Side-chain changes in a minibinder for CytR

The starting design is a 65-residue minibinder that lays its first and fourth helices against the bacterial DNA-binding transcriptional regulator CytR. All structures and outcomes here come from computed predictions of the interface, not from measurement.

Target sequence: MHRKLELPTVHIDNLTAAFDAVNYLYEQGHNRIGCIAGPEEMPLCHYRLQGYVQALRRCGIMVDPQYIARGDFTFEAGSKAMQQLLDLPQPPTAVFCHSDVMALGALSQAKRQGLKVPEDLSIIGFDNIDLTQFCDPPLTTIAQPRYEIGREAMLLLLDQMQGQHVGSGSRLMDCELIIRGSTRALP

Starting design: MSSLDEFLLDIMRAFGVEDPEERLEEVKEALESEDIDALLALFPKASSEDVKEIIEIYKSYRENQ

A model of the two together, with the target as the first chain:
């Protein structure tokens, strides 16, 4: 019988980050907000989807399962997911993507279908990978505090090596919404 | 034109590539071979980390075809 070891971990607050991004789209006047979610079995995707759902409910918007498309964090999956959303009878005016790579695929697909971002469609990504500064338009996205996550994980490991009790639960770090050119306020 | 082609053209414009439509196949060839030095020469404003991210997007696209 293998003994289960529970070690403390440092994660970003995926639920709050996603909630804040979707609420930002609502505050800009969007009422039809889609989501390109990552794989259902990944915990971070579960929390990001819950943030999307909770933000819509807070704003009085009924969650429509047709506005939720799935991908596997690849560019092509983001492109196909965006095609699915744009093919709806009433397409979303804004889309929250669980990753920048999927958001880049979504952006390219929107352009292939003749849409202008942000004029016709707003897109938010997640990760703040360097390429998001260089796409056209530059992508609004959620930045993870990568240096601070690494630093906090090192401090927790050092405390454990010194025999201090650090608990077995998660430490949650805040994210930042980086506003660029892929979102706009509706009149 | 594929969604990947649209993405690559946008990135090429952002990194200062002149006549990106004429250079697209050259860029794809360098991506296919994962030739970081060739890609850095093709994208004069890009870092090696930028080039590596583009390579990973291209590889993922290829694997899903």
């Amino acid at each position: 019988m293998h003994r289960k070891l529970e070690l403390p971990t440092v994660h970003i607050d995926n639920l709050t980050a996603a909630f804040d991004a979707v609420n930002y789209l609502y505050e800009q006047g969007h009422n039809r907000i889609g989501c390109i979610a990552g794989p259902e079995e990944m915990p971070l995707c579960h929390y990001r989807l819950q943030g999307y759902v909770q933000a819509l409910r807070r704003c009085g918007i009924m969650v429509d399962p047709q506005y939720i498309a799935r991908g596997d964090f690849t560019f092509e999956a983001g492109s196909k997911a965006m095609q699915q959303l744009l093919d709806l009878p009433q397409p979303p005016t804004a889309v929250f993507c669980h990753s920048d790579v999927m958001a880049l695929g979504a952006l390219s697909q929107a352009k292939r279908q003749g849409l202008k971002v942000p004029e016709d469609l707003s897109i938010i990504g997640f990760d703040n990978i360097d390429l998001t500064q260089f796409c056209d338009p530059p992508l609004t996205t959620i930045a993870q505090p990568r240096y601070e996550i690494g630093r906090e994980a090192m401090l927790l490991l050092l405390d454990q090596m010194q025999g201090q009790h650090v608990g077995s639960g998660s430490r949650l770090m805040d994210c930042e919404l980086i506003i660029r050119g892929s979102t706009r306020a509706l009149p | 034109m594929s969604s990947l082609d649209e993405f690559l053209l946008d990135i090429m414009r952002a990194f200062g590539v002149e006549d990106p439509e004429e250079r697209l196949e050259e860029v794809k060839e360098a991506l296919e071979s994962e030739d970081i030095d060739a890609l850095l020469a093709l994208f004069p404003k890009a870092s090696s980390e930028d080039v590596k991210e583009i390579i990973e997007i291209y590889k993922s696209y290829r694997e899903n075809q």

In the binder's helix 1, F7 rests against the target's F75 and L104, while I11, A14 and F15 gather around the target's F134, and D10 forms a salt bridge with the target's K111. Helix 4 runs past the target's L131 and F75. Each mutant is made from the working design, the best so far, and compared with it. Changes are always in the binder and carry forward only where stated.

1. What happens with I to M at position 54 and I to L at position 57, in helix 4? The old isoleucines rest against the target's L131 and F75, respectively. The mutant scores far below the working design, and no reliable pose emerges. Both changes keep a hydrophobic side chain, so shape may matter, but their effects cannot be separated.

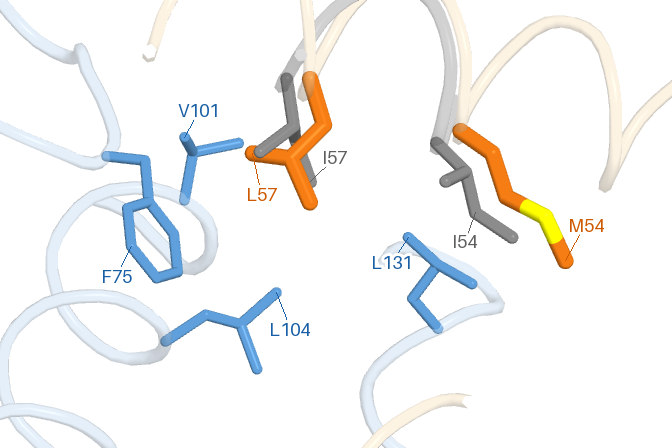
I to L at 57 and I to M at 54, laid onto the earlier pose near target F75 and L131, with old side chains gray, new ones orange and target residues blue. These views use one predicted model apiece and draw its polar contacts as dashes; some don't hold up in repeat predictions, and the text doesn't count them.

2. How does the design respond to F to R at position 7 and E to D at position 53? F7 lies against the target's F75 and L104, while E53 touches the target's L131 and hydrogen-bonds to its backbone. The result scores far below the working design, with its placement uncertain. Putting a charge in place of a ring on a hydrophobic patch is a plausible cause.

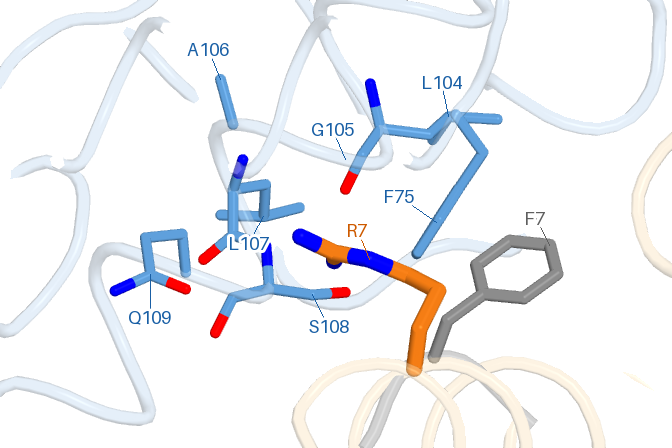
F to R at 7, laid onto the earlier pose near target F75 and L104.

3. What follows from S to V at position 3 and A to N at position 14, in helix 1? S3 touches the target's F75 and hydrogen-bonds to its S79, S108 and Q109, while A14 meets its F134. This mutant scores far above the working design and replaces it. V3 nestles against the target's F75, S108 and Q109, and N14 adds hydrogen bonds to the target backbone at F134 and C135. Nonpolar packing may suit position 3 better than serine's hydrogen bonds, though either change could contribute.

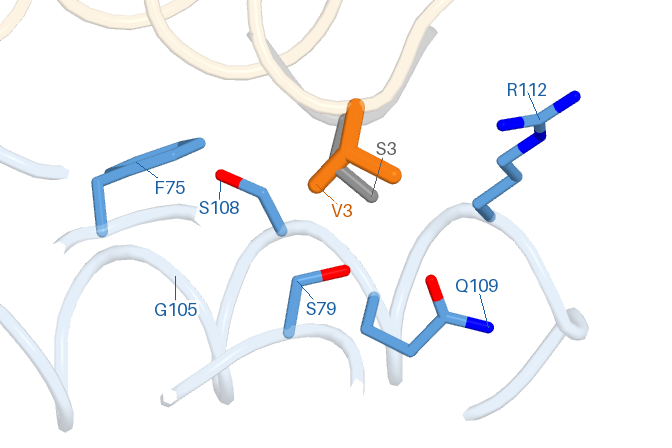
S to V at 3, among target F75, S79, S108 and Q109.

4. What about E to M at position 6, D to E at position 10 and D to E at position 50? E6 grazes the target's S108 and K111, D10 pairs with its K111 near its D136, and D50 sits close to its like-charged D130. Together they score far below the working design and yield no dependable pose. Removing an acid near the target's basic residues could hurt, as could lengthening acids near its aspartates.

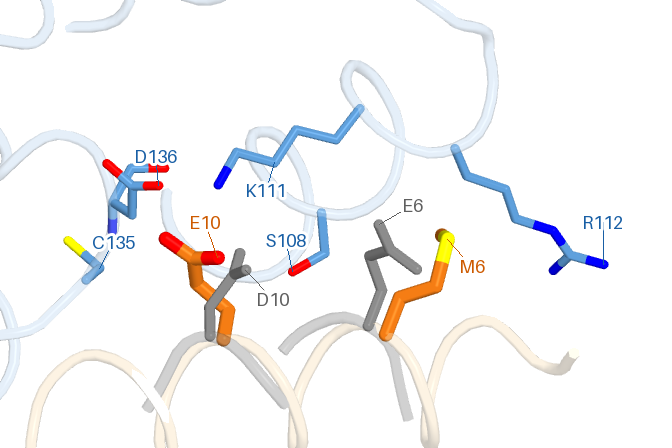
D to E at 10 and E to M at 6, laid onto the earlier pose near target K111, R112 and D136.

5. Where do D to Y at position 10 and E to K at position 53 lead? D10 makes the salt bridge to the target's K111, and E53 leans on its L131. The mutant scores far below the working design. It docks differently, with Y10 hydrogen-bonded to the backbone of the target's V10 and touching its A153, and K53 against its M154. Losing the salt bridge may help explain the move.

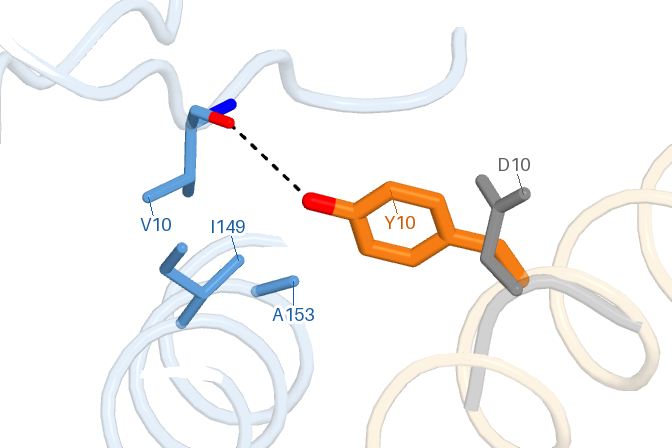
D to Y at 10 near target V10, I149 and A153, with the old binder laid onto the new pose.

6. How does helix 1 take L to M at position 4, I to E at position 11 and N to I at position 14? L4 contacts the target's F75, I11 brushes its F134 and C135, and N14 hydrogen-bonds to the backbone of that pair. The trio scores far below the working design, and the binder cannot be placed with confidence. A charge at 11, facing a hydrophobic surface, is a likely culprit, although it is not tested alone.

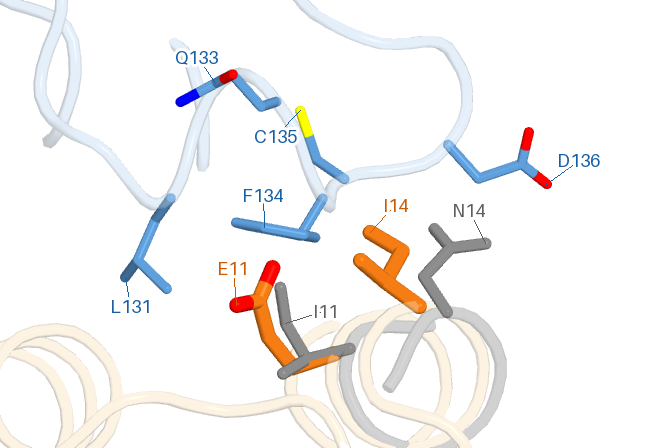
N to I at 14 and I to E at 11, laid onto the earlier pose near target L131, F134 and C135.

7. What comes of E to L at position 6 and E to S at position 53? E6 lightly touches the target's S108 and K111, and E53 rests on its L131. This pair scores far below the working design, leaving the pose unresolved. Those modest contacts do not explain such a drop, though position 6 again loses its acid near basic target residues.

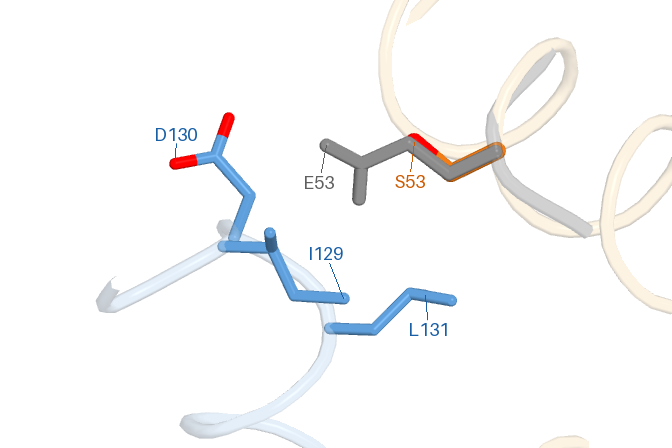
E to S at 53, laid onto the earlier pose near target I129, D130 and L131.

8. What if V to R at position 3 accompanies E to L at position 6? V3 sits against the target's F75, S108 and Q109, with E6 skimming its S108 and K111. The mutant scores far below the working design and has no trustworthy pose. Both changes make the binder more positive beside the target's K111 and R112, which may cause repulsion.

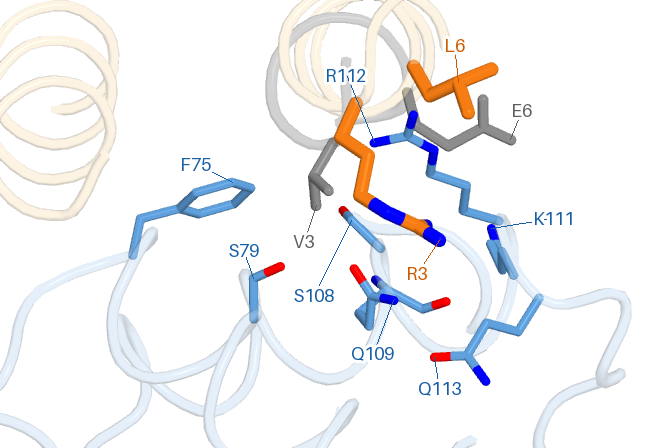
V to R at 3 and E to L at 6, laid onto the earlier pose near target F75, K111 and R112.

9. What is the effect of F to Y at position 15, E to S at position 53 and N to G at position 64? F15 covers the target's L131 and F134, E53 touches its L131, and N64 meets its E76. The mutant scores about level with the working design, which stays. Y15 keeps both contacts, presumably because the ring survives, S53 still reaches L131, and G64 only grazes E76. That serine is tolerated here points toward leucine at 6 as the trouble in mutant 7.

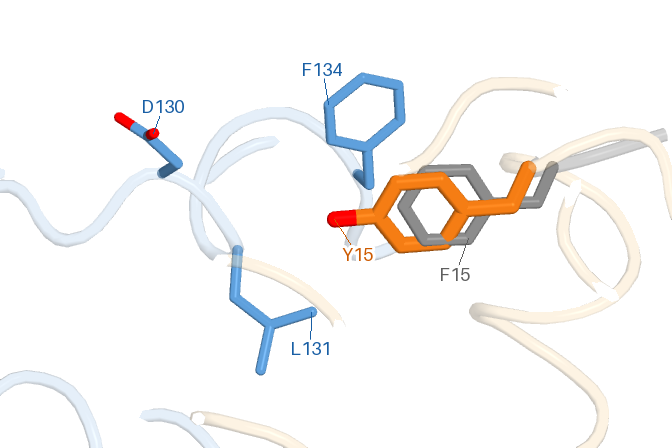
F to Y at 15, beside target L131 and F134.

10. How do L to M at position 4 and D to S at position 50 fare? L4 touches the target's F75, and D50 lies near its negatively charged D130. The mutant scores far above the working design and takes its place. M4 keeps the F75 contact, while S50 and the binder's S47 both hydrogen-bond to D130. The binder's E6 also gains a salt bridge with the target's R112. Exchanging repulsion for a hydrogen bond probably helps, though methionine may share the credit.

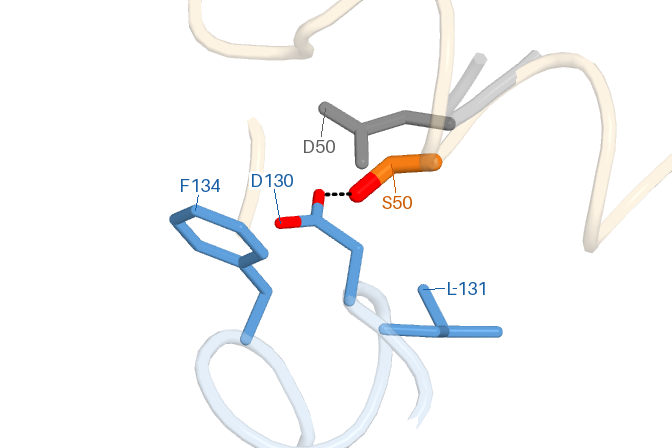
D to S at 50, near target D130, L131 and F134.

11. What do E to D at position 53 and N to L at position 64 do? E53 now lies against the target's I129 and D130, hydrogen-bonding to its backbone at D130 and L131 despite the like charge of D130. N64 skims the target's T74 and E76. The mutant scores about the same as the working design and is set aside. D53 keeps both backbone bonds, and L64 settles against T74. Either acid seems to serve at 53, casting more suspicion on arginine at 7 in mutant 2.

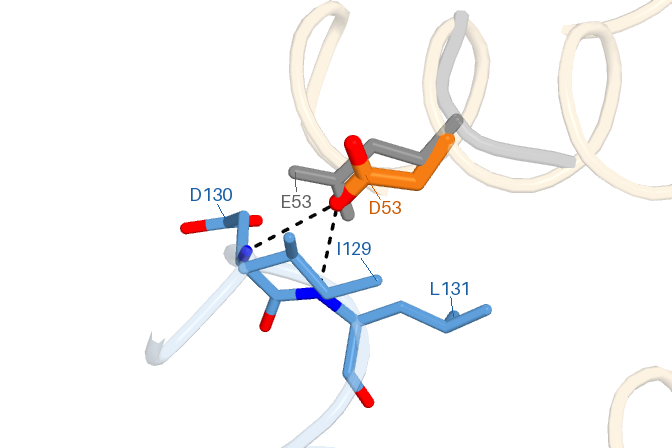
E to D at 53, beside target I129, D130 and L131.

12. What results from E to Q at position 6, E to V at position 53 and S to N at position 60? E6 pairs with the target's R112, E53 bonds to its backbone at D130 and L131, and S60 brushes its T74. The mutant scores below the working design. Q6 touches the target's S108 and K111 without a salt bridge, V53 only grazes its I129 and L131, and N60 stays marginal. The lost polar interactions at 6 and 53 could each account for the drop.

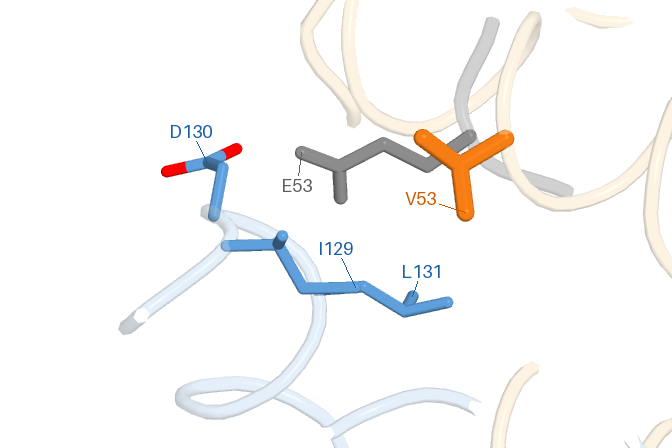
E to V at 53, beside target I129, D130 and L131.

13. What happens on making I to G at position 11 and E to L at position 53? I11 lies against the target's L131 and C135, and E53 supplies its backbone hydrogen bonds. The design scores far below the working one. The pose shifts, G11 makes no lasting contact, and L53 merely touches L131. The binder's E6 salt bridge and S47 hydrogen bond also disappear. Glycine probably leaves a gap and loosens the helix, while leucine's side chain cannot hydrogen-bond.

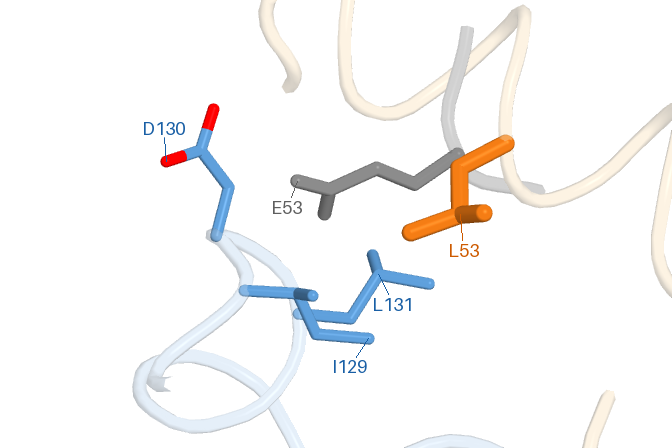
E to L at 53, beside target I129, D130 and L131.

14. How about F to I at position 15 and N to H at position 64? F15 spans the target's L131 and F134, while N64 is in faint contact with its T74 and E76. The mutant scores far below the working design, with no convincing pose. Since position 64 accepts glycine and leucine, and position 15 accepts tyrosine, loss of the aromatic ring is the likelier cause.

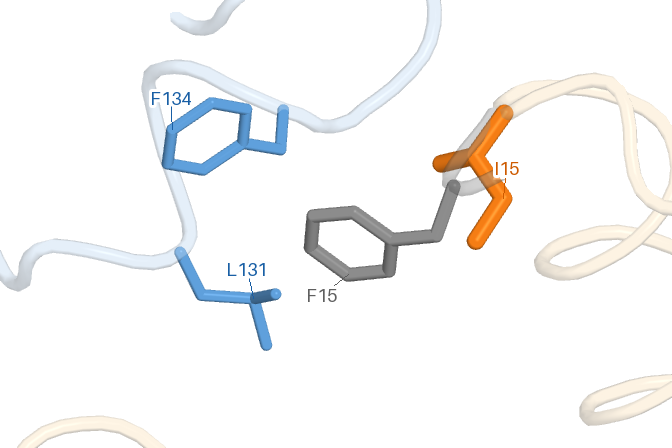
F to I at 15, laid onto the earlier pose near target L131 and F134.

15. What is the result of E to D at position 6, S to T at position 47 and I to L at position 54? E6 pairs with the target's R112, the loop residue S47 hydrogen-bonds to its D130, and I54 meets its L131. The mutant scores above the working design and succeeds it. All three interactions persist, and T47 also touches the target's F134, as does the binder's I11. The binder's S50 trades its hydrogen bond for packing against D130 and L131. Threonine's extra methyl group may improve the fit, but no change is isolated.

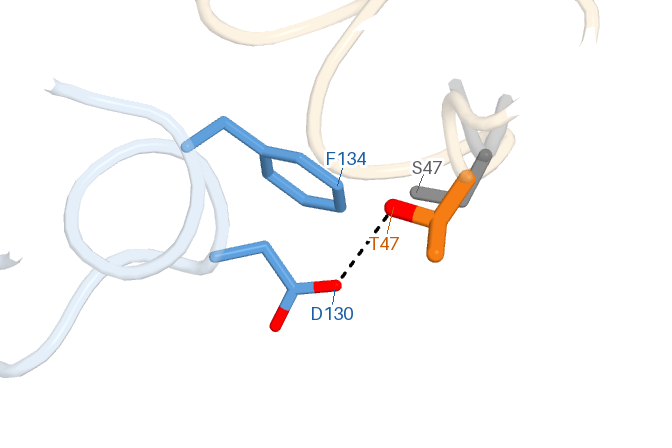
S to T at 47, beside target D130 and F134.

16. What follows E to L at position 49 and E to G at position 53? E49 touches the target's D130, while E53 lies along its I129, D130 and L131, bonded to the backbone. The pair scores far below the working design. L49 still touches D130, but G53 has no stable contact, and the binder's I11 and T47 lose the target's F134. Removing the side chain at 53 probably unseats this part of the interface.

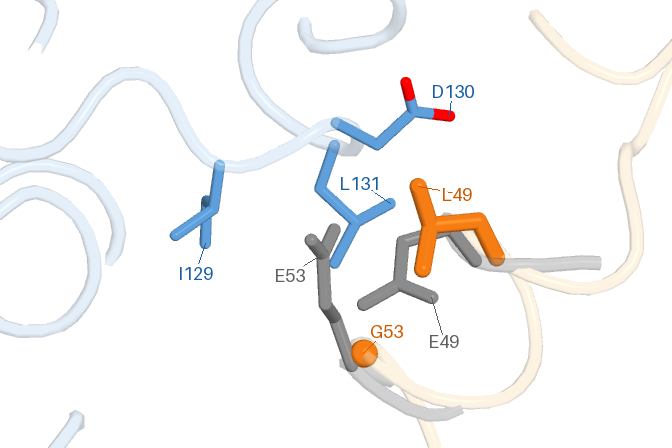
E to G at 53 and E to L at 49, beside target I129, D130 and L131.

17. How do N to A at position 14 and S to A at position 60 compare? N14 touches the target's F134 and hydrogen-bonds to its backbone, and S60 grazes its T74. The mutant scores roughly even with the working design, which is retained. A14 still touches F134, while A60 makes no persistent contact. The hydrogen bond appears dispensable, suggesting that valine at 3 supplies much of the gain in mutant 3.

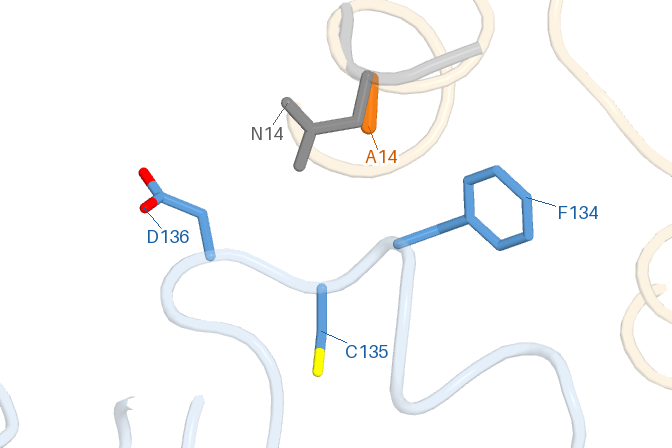
N to A at 14, near target F134, C135 and D136.

18. What comes of M to S at position 1 and S to E at position 60? M1 hydrogen-bonds through its backbone to the target's R112, and S60 brushes its T74. The mutant scores on a par with the working design and is not kept. S1 preserves the bond, as expected for one that needs no side chain, and E60 rests against T74 without evident benefit.

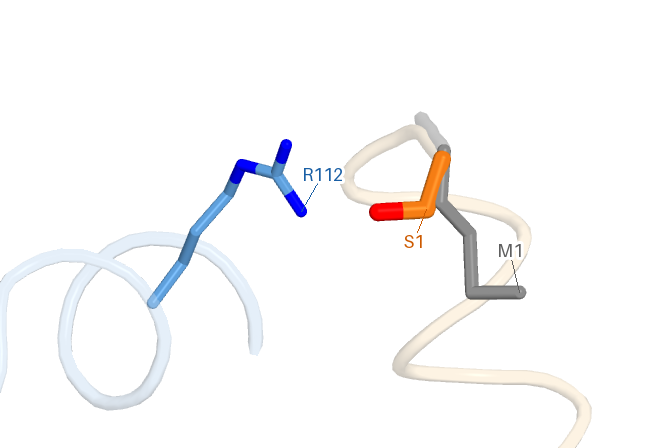
M to S at 1, beside target R112.

The best design is mutant 15, which scores far above the start and has a confidently predicted interface. It carries V3 and N14 from mutant 3, M4 and S50 from mutant 10, and its own D6, T47 and L54.

Final design: MSVMDDFLLDIMRNFGVEDPEERLEEVKEALESEDIDALLALFPKATSESVKELIEIYKSYRENQ

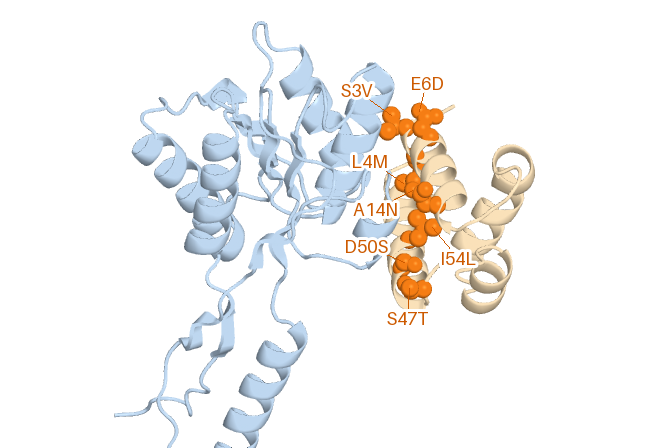
The final complex, with the target pale blue, the binder pale orange and side chains that differ from the start as orange spheres.

The predictions favor a binder that covers two hydrophobic patches on CytR, though these lessons are inferred from changes made in groups. The target's F75 patch takes valine at binder position 3, methionine or leucine at 4, phenylalanine at 7 and isoleucine at 57. The target's L131 and F134 take isoleucine at 11, an aromatic ring at 15 and leucine or isoleucine at 54.

Around these patches, the predictions favor acids at binder positions 6 and 10, facing the target's R112 and K111, and small hydroxyl-bearing residues at 47 and 50, beside its D130. Position 53 suits glutamate or aspartate bonded to the target backbone, although serine is tolerated in an earlier design. Positions 1, 60 and 64 appear permissive, and 14 accepts alanine or asparagine. The changes to avoid are charges on the hydrophobic patches, loss of the acids at 6 and 10, an acid at 50, loss of the ring at 15, glycine at 11 or 53, and an aliphatic side chain at 53.